# A helical minibinder against a nucleotidyltransferase family protein

The surface covered by the binder combined a largely nonpolar helical patch, several loops and the C-terminal tail of its target, a nucleotidyltransferase family protein from Verrucomicrobiae. All structures and binding effects described here were computed, and none was measured.

Target sequence: MIPDFAQSLYDRFEREGIPLLLAGGWAVCHHGYSRYTNDIDWICSRADETRAIEFMRSLHFEIACEAMATRFHKPNHPEILPVDLIWVSPETFAKMATSPQRTGRHGDIPVIDFEALLAMKLHALKDDTERKGKDILDIRFLLGENPHAITEDRLRELCDRYAGSDAYNLVRMIP

Starting 79-residue minibinder: QSFQELLREYLKANRKLNPAAYKIRKLKRKGGSKSEDEKKKLAEFEREYDSLLPRLKKLEEELEKMFIERIKEEKKKKQ

Modelled complex:
């Protein structure tokens, strides 16, 4: 179950007309692998980047870092987890927003689909060697919880595309 | 025994940690005074969280080392 503040933040963004998609660890939980998550990740279109950052600041969040994503925190509020806005092109956002699954208290929060989640995790394996073990575990458990969601041929294709030829063996083999 | 046992412990810690973290956040959200029962529950959840989080991070490190070593071995086989 996502935190109450995350539902509230989503509701505020909806009223502002800034679309978000749930990603990261809470999306992992949604797709059947319940594991500890200590932040909340949203996908947001770069078309909305300036407006979204200004809106987060108006809600008294402060920027902790900026890179491919912008991480926010809210000082003196221990109940509010760090919030990442992950920037994607408007074209990528539109593709991800096509018929998403939904979650949240009112069934209204869109969440990235299973293949998009796998692709993001595989891409992270290529780019972030410090978290490689955690991302491999996420992929392996997601596949185990969704045994019919993807064919082996399709999984090999995603691995080759996003992470390299060795990735399939890592996510399917026991050491 | 080693990998599968570590994996089982990792999953067990994860299943306990999320609910504990959620309940801590919920009890801390409201200002004003907490009842004695609420203070007691908060302390209980904090103890569980504080004991599990370091264990989870250690298990993540141990499992990651196994994955890294496997990657190195697979690269040697391709030579």
């Amino acid at each position: 179950m996502i935190p109450d503040f995350a539902q509230s933040l989503y509701d505020r963004f909806e009223r502002e007309g800034i679309p978000l998609l749930l990603a990261g660890g809470w999306a992992v939980c949604h797709h059947g692998y319940s594991r500890y998550t200590n932040d909340i990740d949203w996908i947001c279109s770069r078309a909305d980047e300036t407006r979204a950052i200004e809106f987060m600041r108006s809600l008294h969040f402060e920027i902790a870092c900026e890179a491919m994503a912008t991480r926010f925190h809210k000082p003196n509020h221990p109940e509010i987890l760090p919030v990442d806005l992950i920037w994607v092109s408007p074209e990528t956002f539109a593709k991800m927003a096509t018929s998403p699954q939904r979650t949240g208290r009112h069934g209204d929060i869109p969440v990235i689909d299973f293949e998009a989640l796998l692709a993001m995790k595989l891409h992270a394996l290529k780019d972030d060697t410090e978290r490689k073990g955690k991302d491999i575990l996420d992929i392996r458990f997601l596949l185990g919880e969704n045994p019919h969601a993807i064919t082996e041929d399709r999984l090999r294709e995603l691995c080759d595309r996003y992470a390299g030829s060795d990735a399939y063996n890592l996510v399917r083999m026991i050491p | 025994q080693s990998f599968q046992e570590l994996l089982r412990e990792y999953l067990k810690a994860n299943r306990k940690l999320n609910p504990a973290a959620y309940k801590i956040r919920k009890l801390k959200r409201k200002g004003g005074s907490k009842s004695e029962d609420e203070k007691k529950k908060l302390a209980e959840f904090e103890r569980e969280y504080d004991s599990l989080l370091p264990r989870l991070k250690k298990l993540e490190e141990e499992l990651e080392k196994m994955f890294i070593e496997r990657i190195k071995e697979e690269k040697k086989k391709k030579q």

On binder helix 1, L7, Y10 and L11 lay over the patch around target L137 and F141. Binder N14 and N18 hydrogen bonded to the backbone of the loop carrying target Y36, while binder R25, K28 and R29 reached the loop around target E79. On helix 2, binder F67 rested against target G133, I136, L137 and R140. Salt bridges joined binder R29 to target D4 and binder K78 to target D166.

Every substitution was made in the binder, and each mutant was built from the best design so far, initially the starting design.

## The helical patch and its edges

Relative to the starting design, L7→M + L63→F was predicted to give a roughly equivalent binder. Methionine kept the leucine's contact with target F141 and also reached target L137, while phenylalanine simply replaced leucine against that same L137. Both positions stayed nonpolar, which may explain the tolerance. Neither substitution was kept from this mutant.

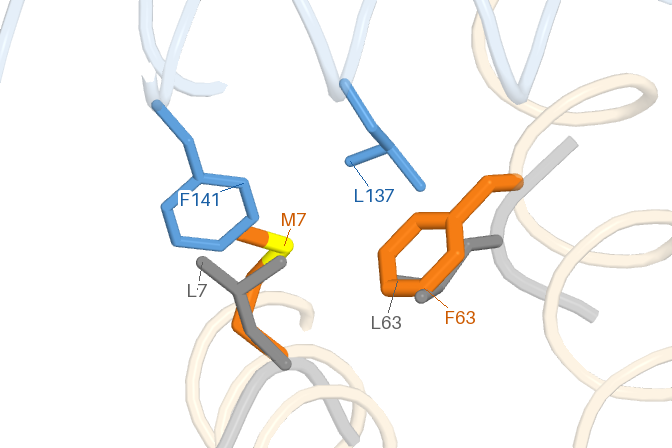
L7→M + L63→F beside target L137 and F141, with old side chains gray, new ones orange and target residues blue. Here and below, any dashes link polar atoms that lie close in one sampled model; some don't hold up in repeat predictions, and the text doesn't count them.

R25→F + F67→I was flagged for a large predicted loss of affinity and was discarded. The arginine had lain against target E79 and L81, and the phenylalanine against the helical patch. No reliable complex emerged, so the cause could only be inferred: a lost charge beside an acidic residue, poorer filling of the patch, or both.

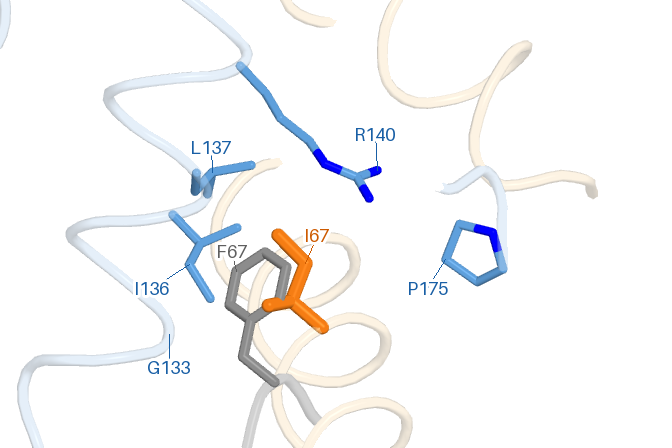
F67→I among target G133, I136, L137, R140 and P175.

The L63→N + E74→F mutant was expected to associate far less readily than the best design so far and was dropped. Binder L63 had packed against target L137, whereas binder E74 had only grazed target N169. The new contacts were uncertain, but a polar amide was plausibly a poor partner for the target's leucine.

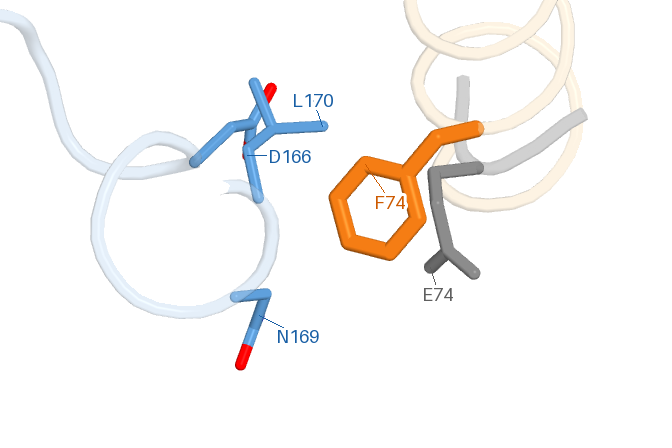
E74→F near target D166, N169 and L170.

R29→M + E60→V made a much poorer binder in the prediction and was rejected. Methionine could not reproduce the arginine's salt bridge to target D4, and valine removed a negative charge at the fringe of target K134. Weaker electrostatic attraction was a possible cause, although the mutant could not be placed with confidence.

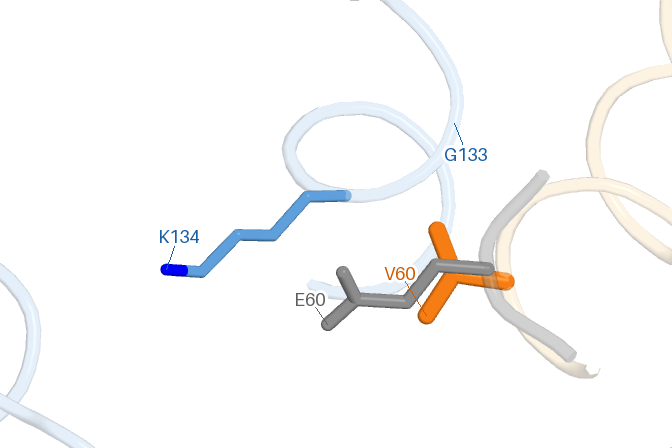
E60→V beside target G133 and K134.

## The loop around target Y36

For N18→L + R70→I, the computation signalled little change in affinity. Leucine gave up the asparagine's hydrogen bonds to the backbone of target R35 and T37, but packed against target W26, S34, R35 and Y36. Isoleucine met target I174, which the arginine had only brushed. Added packing may have offset the lost bonds, and the starting design stayed in place.

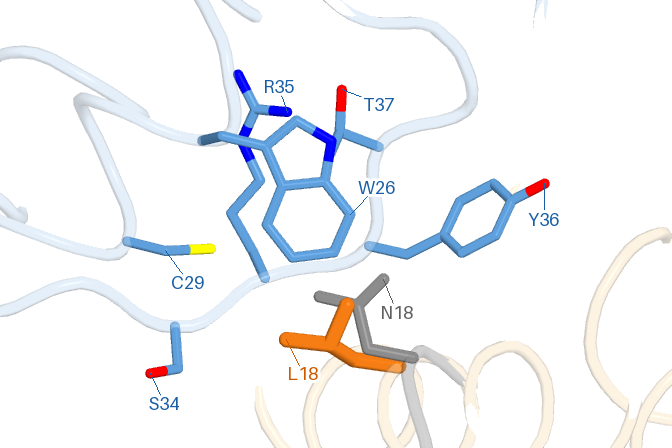
N18→L with target W26, S34, R35, Y36 and T37.

The N18→H + K28→R mutant was modelled as associating about as readily as the best design so far and was not adopted. Histidine retained the backbone hydrogen bond to target R35 and lay against target W26, R35 and Y36, apparently an adequate replacement for asparagine. At binder position 28, the lysine's packing against target P78 gave way to a glancing contact.

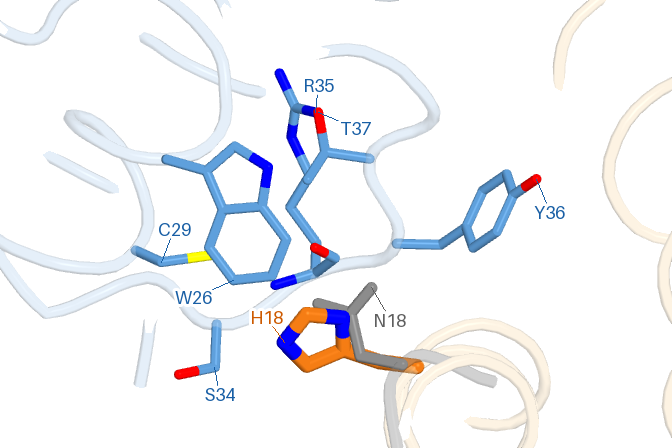
N18→H with target W26, R35, Y36 and T37.

Compared with the best design so far, N14→L + I71→R gave a far poorer predicted binder and was set aside. Leucine lacked the amide with which binder N14 had engaged the backbone of target Y36, and arginine brought a charge where isoleucine had touched target L170. Either could have been costly, and no trustworthy structure was available to distinguish them.

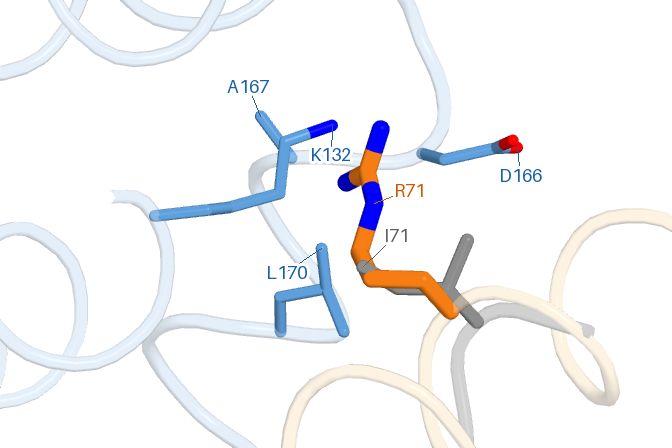
I71→R laid onto the earlier design's pose, near target K132, D166, A167 and L170.

## The helical rim and the acidic loop

E64→M + R70→K was flagged for a computed loss of affinity and was not kept. Methionine extended the glutamate's contact with target G133 to target K132 and I136, and lysine packed against target M173 and P175, which the arginine had skimmed. However, the salt bridges to target D4 and D166 disappeared, perhaps outweighing the extra packing.

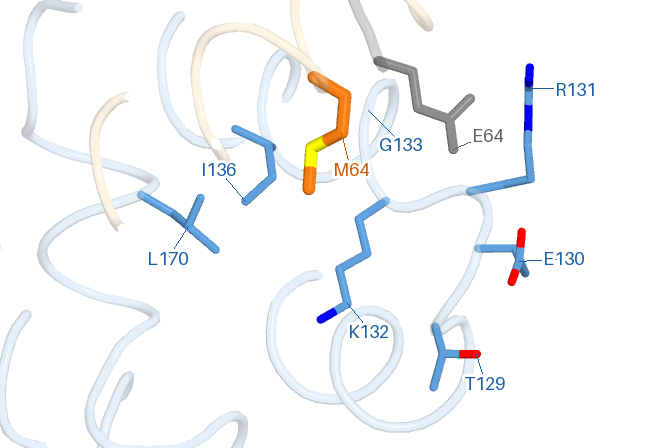
E64→M beside target K132, G133 and I136.

The R25→V + E64→Q mutant was predicted to associate much less readily than the best design so far and was discarded. Its bound arrangement was unresolved. Valine lacked the reach and charge that had probably suited arginine to target E79 and L81, while glutamine neutralized the side chain facing target G133 with little change in size.

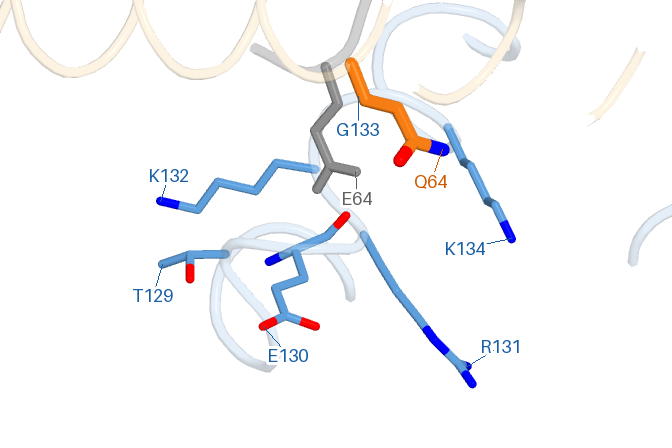
E64→Q beside target K132, G133 and K134.

R25→K + K78→N was expected to make a far poorer binder and was likewise dropped. Lysine preserved the charge near target E79 but lacked arginine's broad, flat guanidinium group, and asparagine could not maintain the salt bridge to target D166. Conserving the charge at binder position 25 was not enough, in this pairing, to yield a convincing complex.

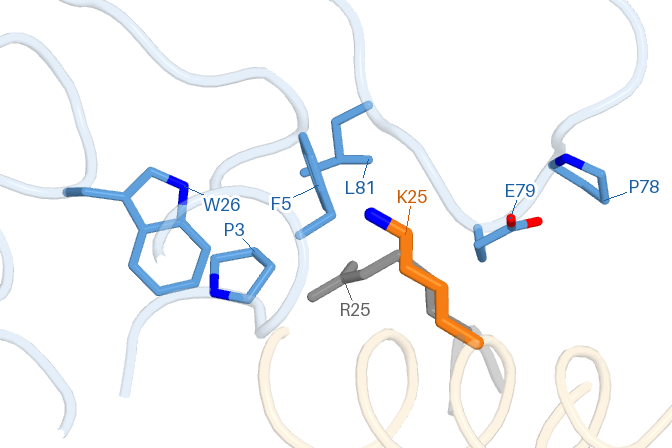
R25→K laid onto the earlier design's pose, near target P78, E79 and L81.

The computation flagged F67→L + R70→E for a large affinity loss, and the pair was rejected. Leucine offered less surface than the ring that had covered target I136 and L137, while glutamate reversed a charge close to the target's terminal P175. Poorer packing and repulsion from the terminal carboxylate were both conceivable, but the new contacts could not be established.

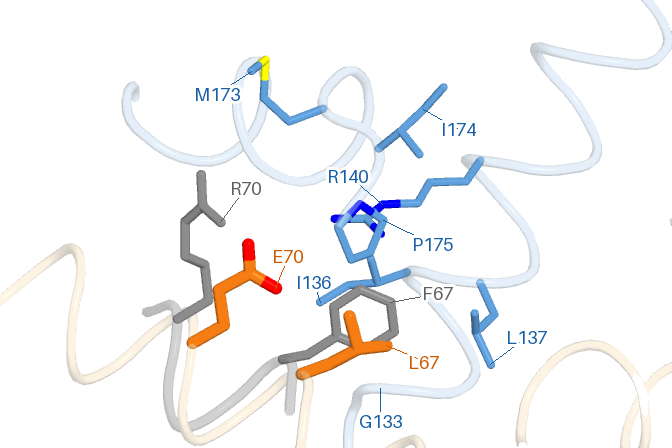
F67→L + R70→E with target I136, L137, R140, I174 and P175.

The R25→Y + I71→L mutant was modelled as associating far less readily than the starting design, which remained the best design so far. Tyrosine removed the positive charge beside target E79, and leucine shifted the branch point of the side chain that had met target L170. With no dependable complex, neither effect could be singled out.

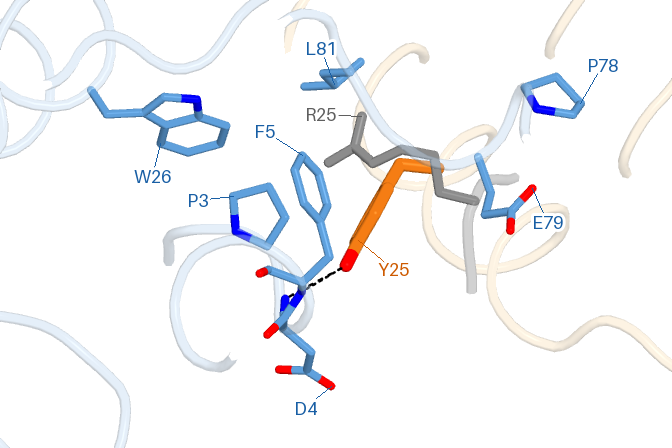
R25→Y near target D4, P78, E79 and L81.

Relative to the best design so far, L7→M + E64→L was predicted to make a far better binder, and both substitutions were carried forward. Methionine again added target L137 to its contact with target F141. Leucine packed against target K132 as well as G133, the glutamate's former partner. Nearby, binder M66, R70 and I71 gained packing against target P175, I174 and N169, respectively, although binder K78 lost its salt bridge and binder L56 left target Y36.

Because L7→M had earlier appeared in a neutral pair, the new leucine was a plausible contributor, but no mutant isolated it. Nonpolar character alone was an incomplete explanation, since methionine at position 64 had belonged to an unfavorable pair.

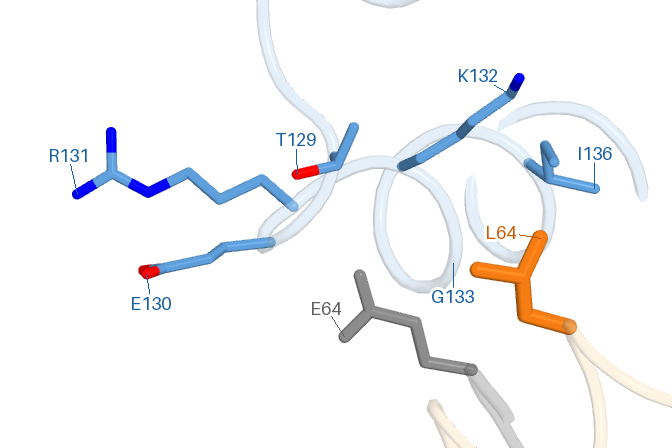
E64→L beside target K132, G133 and I136.

## The ring of target Y36

L17→Y + L53→F drew a flag for a large predicted affinity loss against the new best design so far and was discarded. Both leucines had packed against target Y36. Larger aromatic side chains might have crowded that ring, although the mutant's placement was too uncertain to show this.

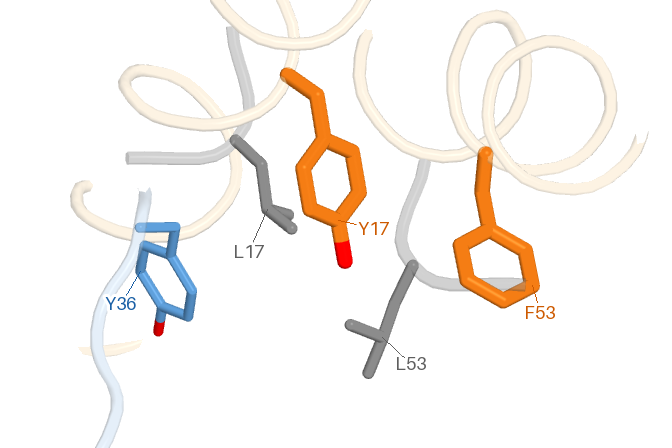
L17→Y + L53→F around target Y36.

## The target's C-terminal helix and tail

The R70→Q + K75→V mutant was expected to associate much less readily than the best design so far and was not retained. By this stage, binder R70 lay along target M173, I174 and P175 and hydrogen bonded to the backbone of target I174, while binder K75 formed a salt bridge with target D166. Shorter, uncharged replacements probably weakened this attachment, though no reliable structure resulted.

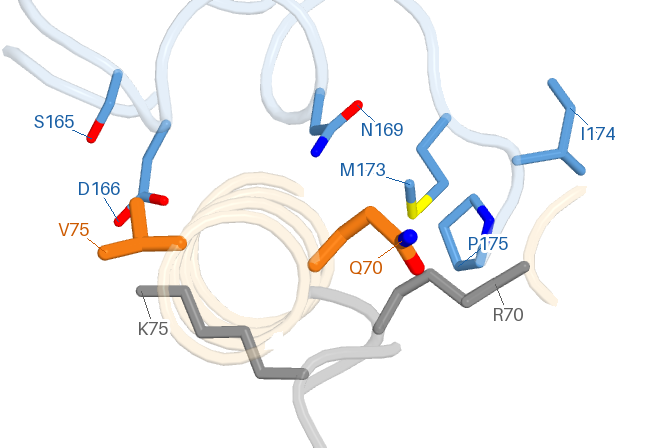
R70→Q + K75→V laid onto the earlier design's pose, with target D166, M173, I174 and P175.

N18→A + I71→V made a better predicted binder than the best design so far, and both substitutions were carried forward. Binder N18 no longer made its original hydrogen bonds and only packed against target Y36, a contact that alanine preserved. Valine kept the isoleucine's contacts with target N169 and L170 and added target D166. Alanine's preference for helices or a closer fit of the smaller valine could have accounted for the gain.

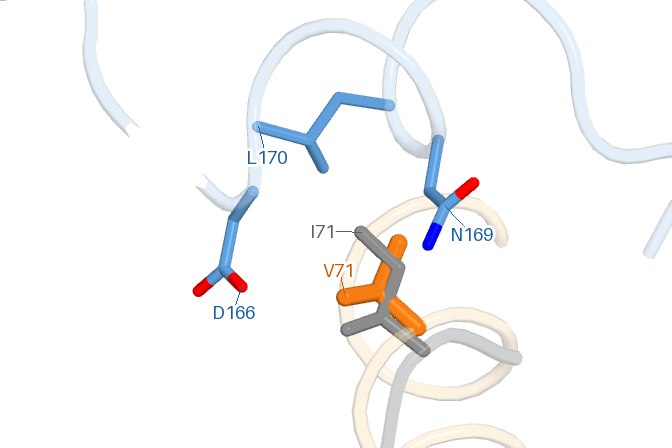
I71→V against target D166, N169 and L170.

## The patch around target F141

Y10→E + E74→F was flagged for a large loss of computed affinity and was rejected. The tyrosine had covered target L137 and F141; glutamate kept the latter contact and hydrogen bonded to target Y33. Phenylalanine at binder position 74 added target N169 to the existing contact with target M173.

Elsewhere, binder Y22 gained contacts around target Y36, but binder N14 lost its hydrogen bond to that residue and binder L17 its packing. Binder M7 also left target L137. These shifts suggested that helix 1 sat less favorably, although E74→F, present in an earlier unfavorable pair, could also have contributed.

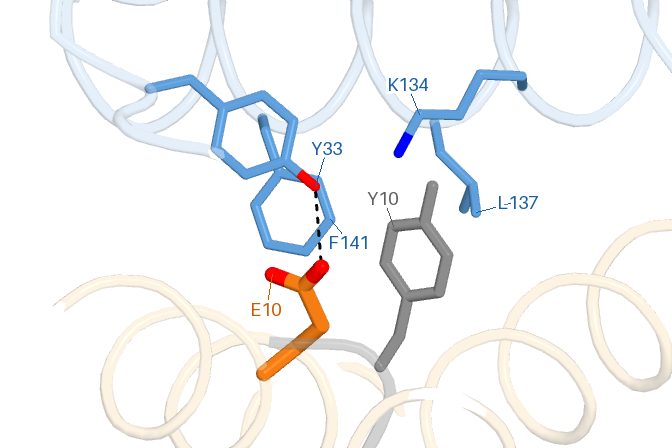
Y10→E among target Y33, K134, L137 and F141.

## The whole interface

The best design overall carried L7→M + N18→A + E64→L + I71→V. Its interface was modelled with confidence, and it was predicted to bind far better than the starting design.

Final sequence: QSFQELMREYLKANRKLAPAAYKIRKLKRKGGSKSEDEKKKLAEFEREYDSLLPRLKKLEEELLKMFIERVKEEKKKKQ

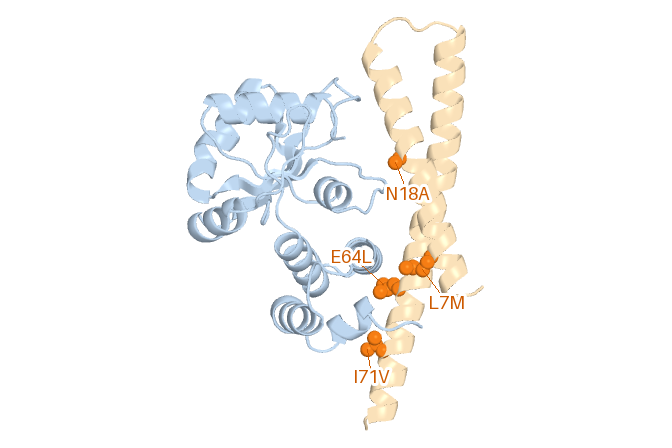
The whole final complex, with the target pale blue, the binder pale orange and the side chains changed from the start as orange spheres.

The predictions favored nonpolar cover over target L137 and F141, supplied by binder M7, Y10, L11, L63 and F67, with binder L64 alongside at target K132 and G133. Around target Y36, they favored hydrogen bonds from binder N14 and Y49 and aliphatic packing from binder L17 and A18, although position 18 also tolerated larger residues. A compact valine at binder position 71 suited the target's C-terminal helix. At the edges, the preferred design placed basic side chains: binder R25 and R29 by target E79, binder K75 by target D166, and binder R70 along the tail, where isoleucine had also been tolerated earlier.

Because substitutions always came in pairs, warnings about single positions remained inferences. The predictions disfavored pairs that replaced binder R25, shrank F67, removed the N14 amide, put polar or charged residues at positions 10, 63 or 71, introduced aromatic rings at positions 17 and 53 or at 74, or removed basic side chains facing the target's acidic residues.